The target is a PAS domain-containing protein from Paracoccaceae.

Target sequence: MLRTQTMKSDILANLRQYWENLRNGRVAPYRAELDPRKFEDALEHMFILEQLNPNQLRVRLAGMSLCEMMGMEVRGMPPEAFMEASHRAAFTAHINTVLNSPAVIELELLGRGHDGQETKARMLMMPLRSDFGEVTRVLGCVVTDEKIVSSPANFSITGVKMATITESEGESRSMAAGFAEEADPYTAALPEGARLRTVETNAEVERTAPKRGHLRIVSSRD

Starting binder, a 64-residue minibinder: MSFAILASLSAEELSPFKGVEIIISQSLDKDGEPIFDVEVKRPDGTEEYRMDLDELREFLKENR

This is the structural model for those sequences.
Amino acid sequence: MLRTQTMKSDILANLRQYWENLRNGRVAPYRAELDPRKFEDALEHMFILEQLNPNQLRVRLAGMSLCEMMGMEVRGMPPEAFMEASHRAAFTAHINTVLNSPAVIELELLGRGHDGQETKARMLMMPLRSDFGEVTRVLGCVVTDEKIVSSPANFSITGVKMATITESEGESRSMAAGFAEEADPYTAALPEGARLRTVETNAEVERTAPKRGHLRIVSSRD
Amino acid sequence: MSFAILASLSAEELSPFKGVEIIISQSLDKDGEPIFDVEVKRPDGTEEYRMDLDELREFLKENR
């Protein structure tokens, strides 16, 4: 018997795998390469951020679950508005890490509804390239363990996981550059011309395990 | 307690070790101080470490 709760726990992992396959060894996929039919389970939980300049971020797109939790349409808002006031600077700093390192970041969150209901949540953030190849977009997704029914909600950070991005010499070539971004990225993810090529991740790395003469770092192990 | 610490690492500090994925997780230890779990995923295996911030910065510096 398939459960909806199991599906929620898989949403971030599935989206992460989709993003990983789509980038195909590049630093990040282009925003225009996203195909919403390939991550339908994440659509209501996802968002896309745009960096307008080094100090200004906005929400370009947000799924209905996120808008319902915030109690409003959040498109055009600064994304730090999702966070409890004392966590806003930290959130913005992590978004910038996603863009500038770049890196994949997963946040552990505590979500609090307007009625004081609390639930654990997780947010995944991954870099995307603009049509001009700049890493100035974020693909995000936020899921909660329990539904927040009393809006507006806010989130506080309870943990951070950051993964560096390793670039390899992928065989895929970028699609033709020069497409303008559509006004509505949600519908703009439908490809014009079959750019639905999901990458085949089948890199058999021949393991020549170079022995690393790693010294004991001051770490505890038990 | 600041969860912005990982964002203060420079892009140069975070550069991937040649062909290696590094995963850093920040949490709190039993005394409420930040603690970091580091995974280094190499083709020949995964290395796991637990360290404080000073050790983390030294670790990244030494493993470039």

Every structure and binding effect described here is a computational prediction, not a measurement.

## Mutant 1

The binder receives p.Gly19Thr + p.Arg42Phe. Gly19, in a loop, grazes target Thr166, while Arg42, in the second strand, has no lasting target contact. The pair is predicted to be severely damaging, and the starting design remains the parent. No reliable pose emerges, so contacts cannot explain the result.

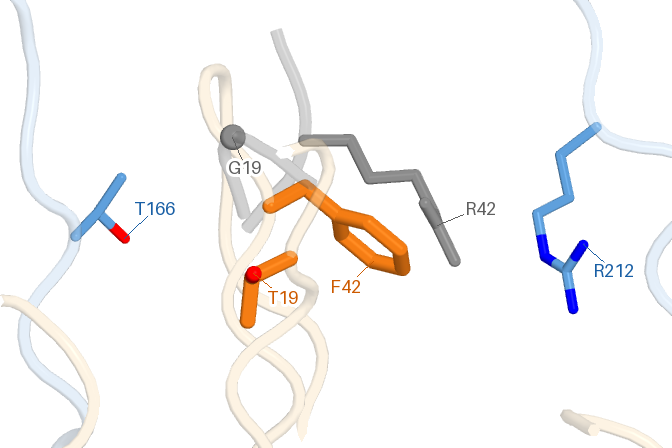
Binder p.Gly19Thr + p.Arg42Phe with target Thr166 and Arg212; close-ups show old side chains in gray, new ones in orange and target residues in blue. Throughout, dashed lines are the polar contacts of just the one model drawn; the text goes by what most predictions agree on, which may be fewer bonds.

## Mutant 2

In p.Leu6His + p.Glu21Pro, the first helix gives up a leucine resting on target Val160, and the first strand a glutamate salt-bridged to target Arg16. The modelled interface deteriorates sharply. His6 meets target Ala90 instead, the salt bridge disappears, and binder Phe3 leaves target residues 157–159. Histidine may suit the greasy valine poorly, and proline, lacking a backbone NH, may disturb the strand.

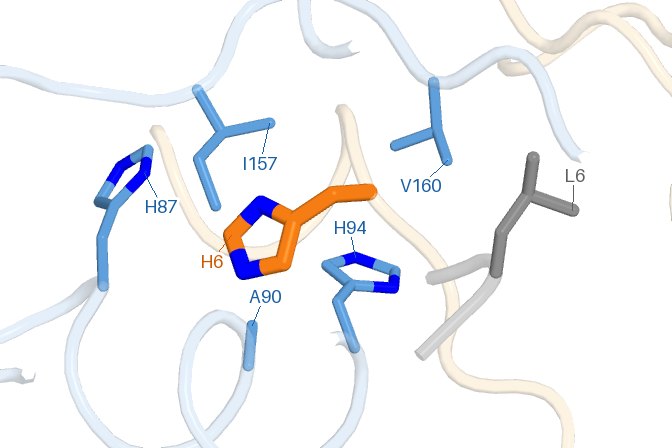
Binder p.Leu6His with target Ala90 and Val160.

## Mutant 3

Next comes p.Phe3Tyr + p.Ala11Thr. Phe3 lies along target Ile157 to Val160 and makes a backbone hydrogen bond to His94; loop residue Ala11 brushes target Asn100 and Ser101. The modelled interface improves, and this mutant becomes the parent.

Tyr3 reaches target His87 while keeping Ile157, Thr158 and the His94 bond, and Thr11 settles against Asn100 and Ser101. As the pose shifts, binder Phe17 engages target Thr164 and Ile165, and Glu21 gains a backbone bond to target Thr166. Both new side chains add a hydroxyl near polar partners, so either could be responsible.

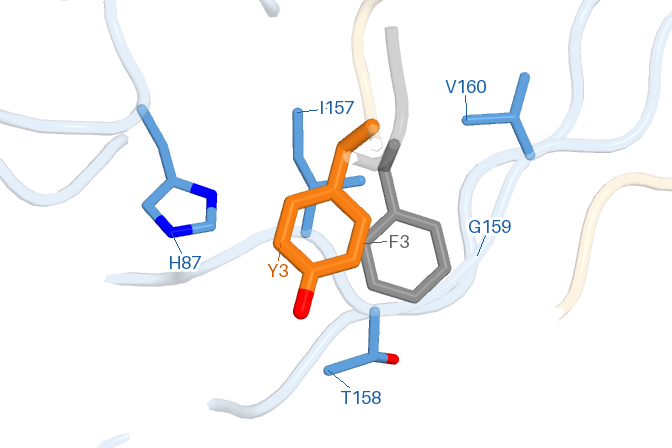
Binder p.Phe3Tyr with target His87 and Ile157 to Val160.

## Mutant 4

With p.Met1Asn + p.Glu21Gln, the binder changes its uninvolved first residue and the glutamate bonded to target Arg16 and Thr166. The pair is predicted to be tolerated without benefit, so the parent stays. Gln21 hydrogen-bonds to the backbone of target Thr164, perhaps offsetting the lost salt bridge, while binder Tyr3 loses its bond to target His94.

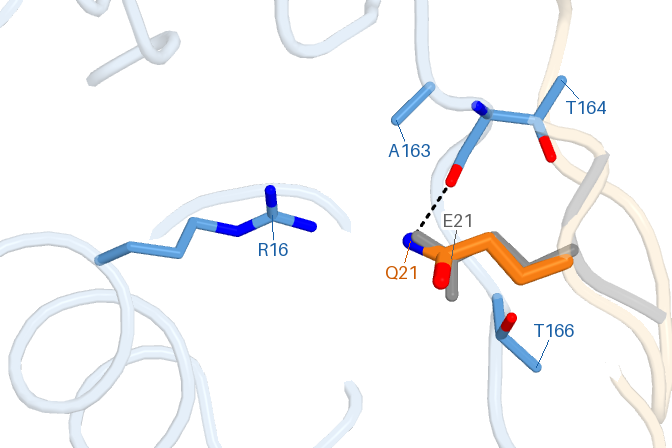
Binder p.Glu21Gln with target Arg16, Thr164 and Thr166.

## Mutant 5

This mutant carries p.Gly19Asn + p.Gln26Asp. Gly19 skims target Thr166, and Gln26, in the first strand, pairs backbone to backbone with target Val160. The combination is predicted to be advantageous and is carried forward.

Asp26 keeps that pairing, nestles against target Gly159 and adds a side-chain hydrogen bond to the Val160 backbone. A short carboxylate plausibly fits this strand edge well. Asn19 still only skims Thr166, but the pose moves and binder Met51 gains target Leu215, so the credit is uncertain.

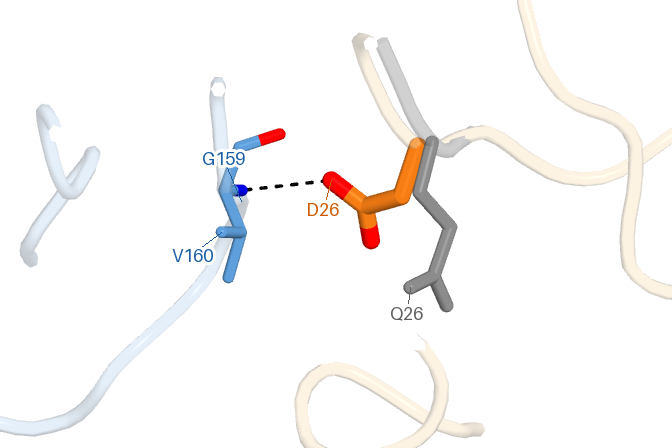
Binder p.Gln26Asp with target Gly159 and Val160.

## Mutant 6

In p.Tyr3Thr + p.Arg50Trp, the outgoing tyrosine contacts target His87, Ala90, His94 and Ile157, and the third-strand arginine lightly touches target Arg216 and Val218. The modelled interface deteriorates. Thr3 contacts only target residues 157–160, and Trp50 finds no steady partner. Threonine is probably too short to span the target's helix and strand as the ring does.

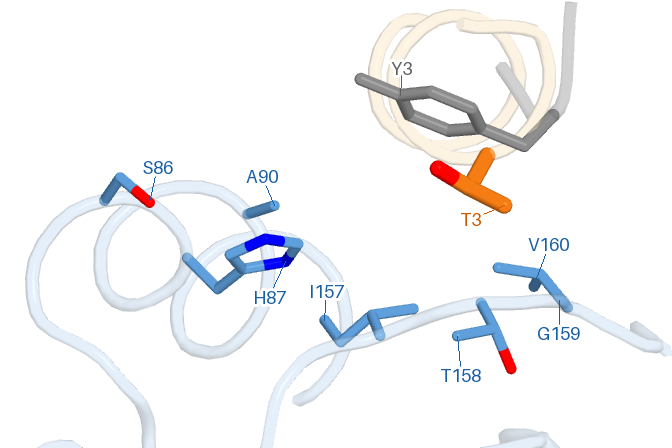
Binder p.Tyr3Thr with target His87, Ala90 and Ile157 to Val160.

## Mutant 7

The substitutions are p.Ala7Ile + p.Phe17Met. Helical Ala7 sits loosely by target Ala93, His94, Thr97 and Met162; Phe17 leans on target Thr164 and forms backbone bonds with Ile165 and Glu167. Together they are predicted to be damaging. Met17 preserves those contacts and Ile7 presses on Ala93, but binder Tyr3 loses target His87, His94 and Ile157. The extra bulk at position 7 may displace the binder's helix.

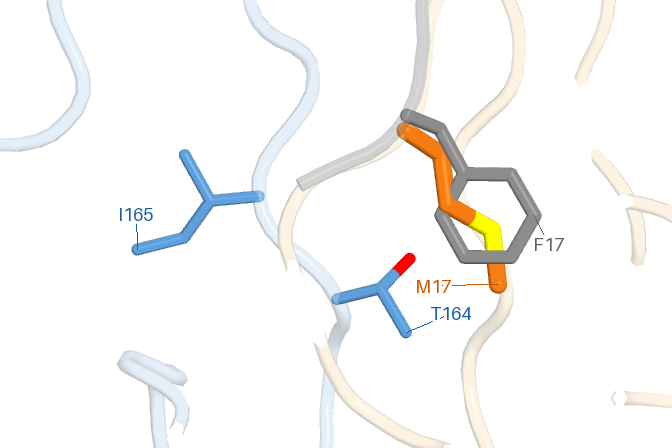
Binder p.Phe17Met with target Thr164 and Ile165.

## Mutant 8

Here p.Ser15Arg + p.Glu21Gln replaces a loop serine just grazing target Ser101 and the glutamate paired with target Arg16. The modelled interface improves, making this the new parent.

Gln21 again trades the salt bridge for a bond to the target's Thr164 backbone, Arg15 remains peripheral, and binder Ala7 closes onto target His94. The same glutamine brought no net gain in mutant 4, so the benefit may depend on Arg15 or the changed parent.

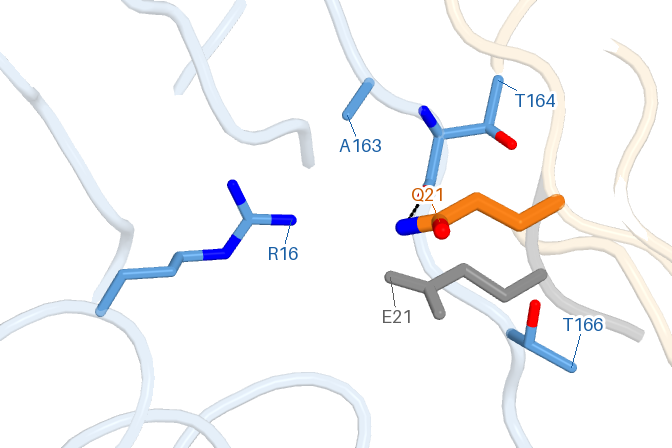
Binder p.Glu21Gln with target Arg16, Ala163, Thr164 and Thr166.

## Mutant 9

In the parent, Ala7 rests against target His94, and Glu58, in the second helix, has no steady partner. Introducing p.Ala7Gln + p.Glu58Tyr is predicted to be damaging. Gln7 retains His94 and Tyr58 stays uninvolved, but binder Tyr3 loses its hydrogen bonds to target His87 and His94. As in mutant 7, a larger residue 7 may be unseating Tyr3.

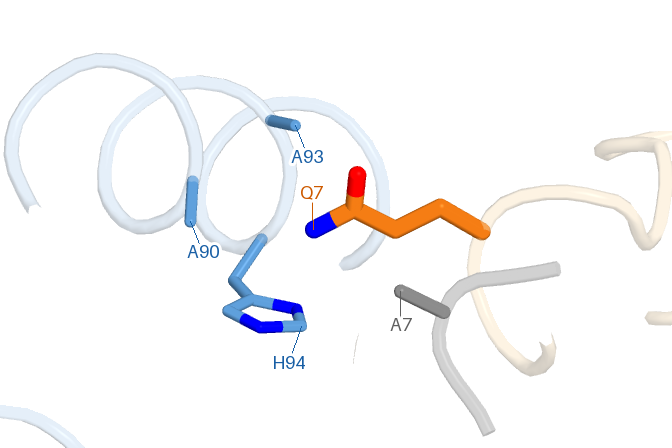
Binder p.Ala7Gln with target Ala90, Ala93 and His94.

## Mutant 10

The pair p.Thr11Lys + p.Asp26Gln alters the threonine against target Asn100 and Ser101 and the aspartate engaging target Gly159 and Val160. The predicted damage is severe. Lys11 makes only glancing contact, Gln26 keeps just the backbone pairing, and binder Tyr3 loses target His87. Short polar side chains seem to fit these sites better than long ones, though the two effects cannot be separated.

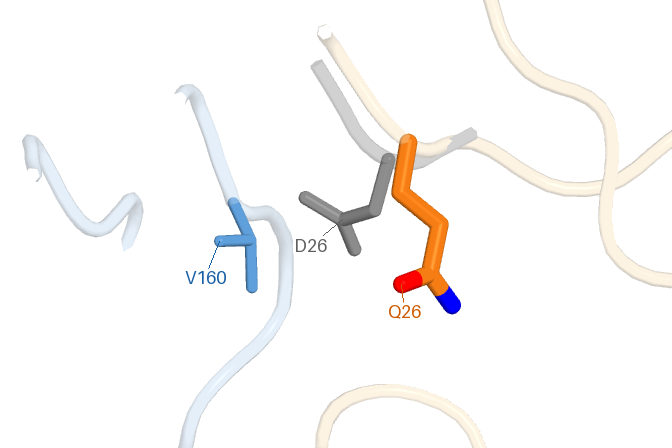
Binder p.Asp26Gln with target Val160.

## Mutant 11

Two strands change in p.Ile22Thr + p.Glu47Arg. Ile22 bonds through its backbone to target Thr164, while Glu47 lies at the fringe of target Lys211 and Ser219. The modelled interface deteriorates drastically, leaving no dependable pose. Threonine might weaken hydrophobic support for the binder's strand, or arginine might repel Lys211.

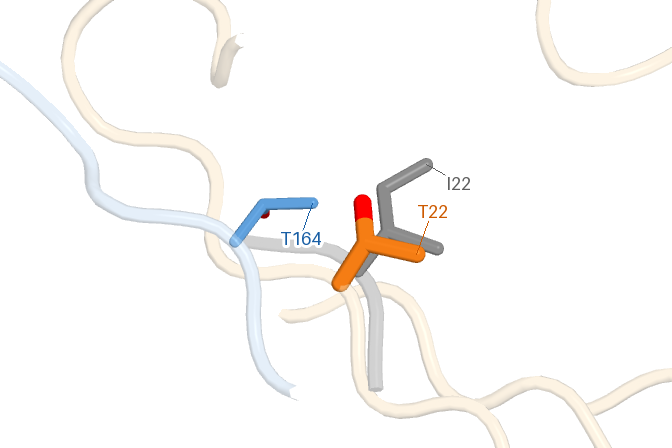
Binder p.Ile22Thr with target Thr164.

## Mutant 12

Now p.Ala7Leu + p.Ile22Thr changes the alanine beside target His94 and the isoleucine paired with target Thr164. This is predicted to be highly damaging. Again no pose can be trusted. The recurring Thr22 is a suspect, but so is added bulk at position 7.

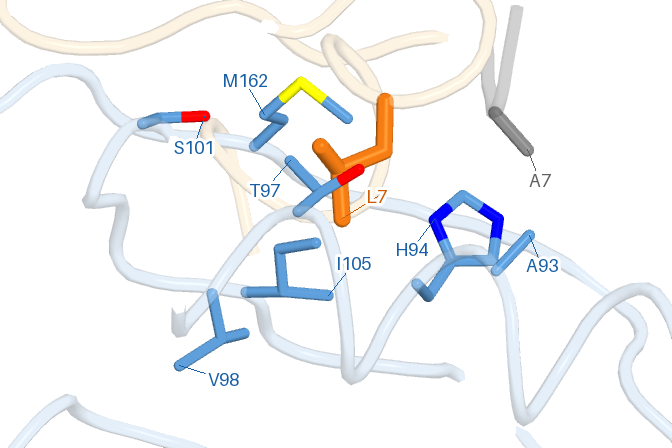
Binder p.Ala7Leu with target Ala93, His94, Thr97 and Met162.

## Mutant 13

Loop neighbors change in p.Pro16Tyr + p.Phe17Ser. Pro16 nestles against target Val27 and Pro102, and Phe17 holds target Thr164, Ile165 and Glu167. The modelled interface deteriorates greatly. Tyr16 merely brushes Thr164, and Ser17 loses steady contact, backbone bonds included. Since methionine preserved those bonds, the loop may need a sizable nonpolar residue 17, the rigid proline, or both.

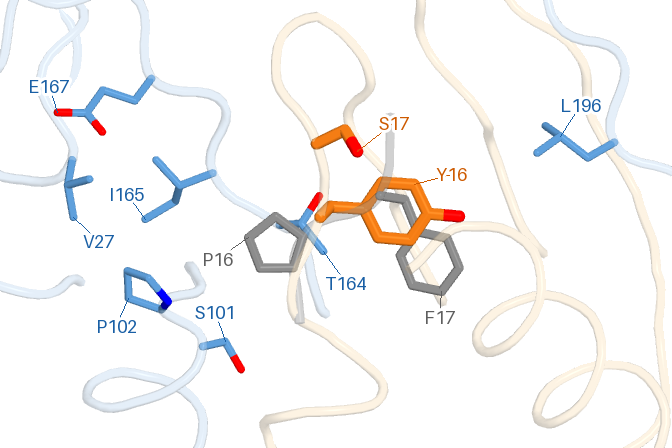
Binder p.Pro16Tyr + p.Phe17Ser with target Val27, Pro102, Thr164, Ile165 and Glu167.

## Mutant 14

With p.Leu14Val + p.Glu58Val, valines replace a loop leucine touching target Met162 and a glutamate outside the interface. The prediction is that this is damaging. Val14 still reaches Met162 and Val58 has no steady contact, but binder Tyr3 loses its bond to target His87, and Tyr49 leaves target Ile217. A shorter residue 14 could reseat the binder, or valine could weaken the second helix.

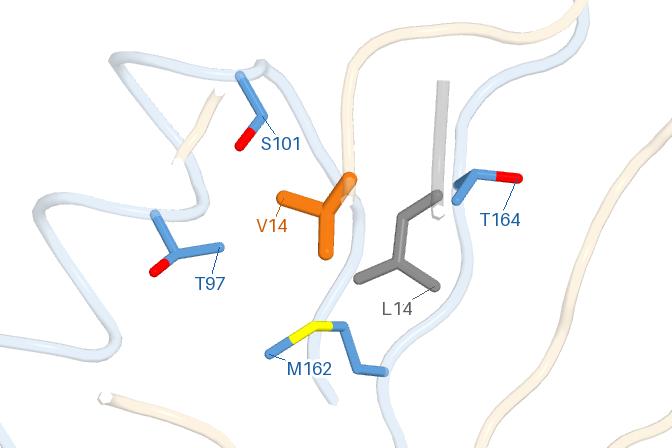
Binder p.Leu14Val with target Thr97, Ser101, Met162 and Thr164.

## Mutant 15

The third strand receives p.Glu47Met + p.Glu48Leu. Glu47 is loosely near target Lys211 and Ser219; Glu48 pairs with the backbone of target Val218 and Ser219. The modelled interface deteriorates severely, and no credible pose remains. Removing negative charge beside this lysine- and arginine-rich target segment is a possible cause.

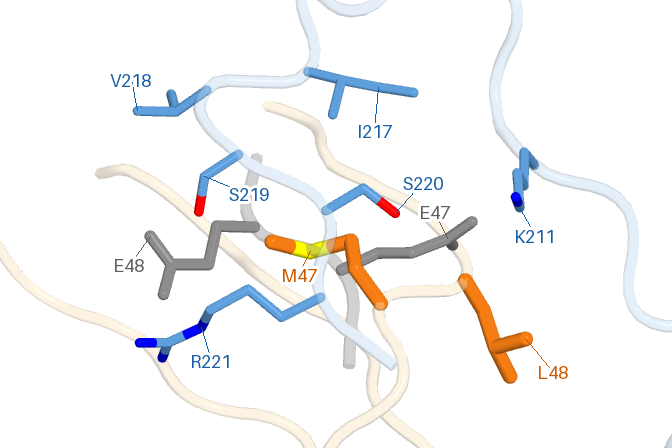
Binder p.Glu47Met + p.Glu48Leu with target Lys211 and Ile217 to Arg221.

## Mutant 16

In p.Ile22Val + p.Phe59Tyr, the original residues are the isoleucine bonded to target Thr164 and a second-helix phenylalanine lying against target Arg212 and Leu215. The pair is predicted to be damaging. Val22 keeps the backbone bonds, whereas Tyr59 loses steady contact. The hydroxyl may suit this patch poorly, although valine may also give the strand less support than isoleucine.

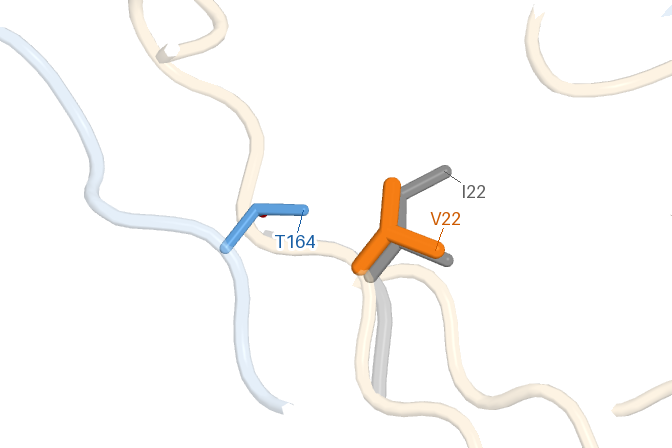
Binder p.Ile22Val with target Thr164.

## What this target favors

The best design is mutant 8, whose confidently modelled interface is greatly improved over the start. It carries p.Phe3Tyr + p.Ala11Thr + p.Ser15Arg + p.Gly19Asn + p.Glu21Gln + p.Gln26Asp.

Final binder: MSYAILASLSTEELRPFKNVQIIISDSLDKDGEPIFDVEVKRPDGTEEYRMDLDELREFLKENR

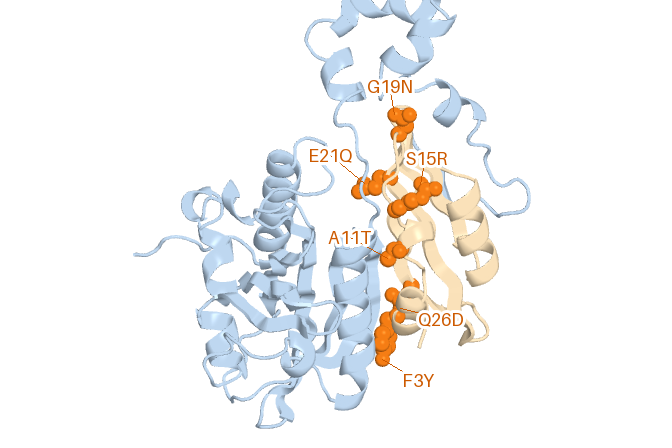
The final complex, with the target in pale blue, the binder in pale orange and side chains that differ from the start as orange spheres.

Because substitutions came in pairs, individual preferences are inferences. The predictions favor a binder strand paired with target Val160, Met162 and Thr164 through positions 26, 24 and 22, with a short aspartate at 26 and isoleucine at 22. In the first helix they favor tyrosine at 3, bridging target His87 and Ile157, leucine at 6 against target Val160, and small alanine at 7 beside target His94.

The following loop does best with compact, polar Thr11 and nonpolar Leu14, Pro16 and Phe17. At a second patch, the predictions favor binder Glu48 paired with target Val218 and Ser219, and hydrophobic Tyr49, Met51 and Phe59 around target Leu215. The salt bridge to target Arg16 appears dispensable.

The models argue against bulk at binder position 7, long side chains at 11 and 26, shrinking 3, 14 or 17, proline at 21, threonine at 22, a hydroxyl at 59, and removing the acids at 47 and 48.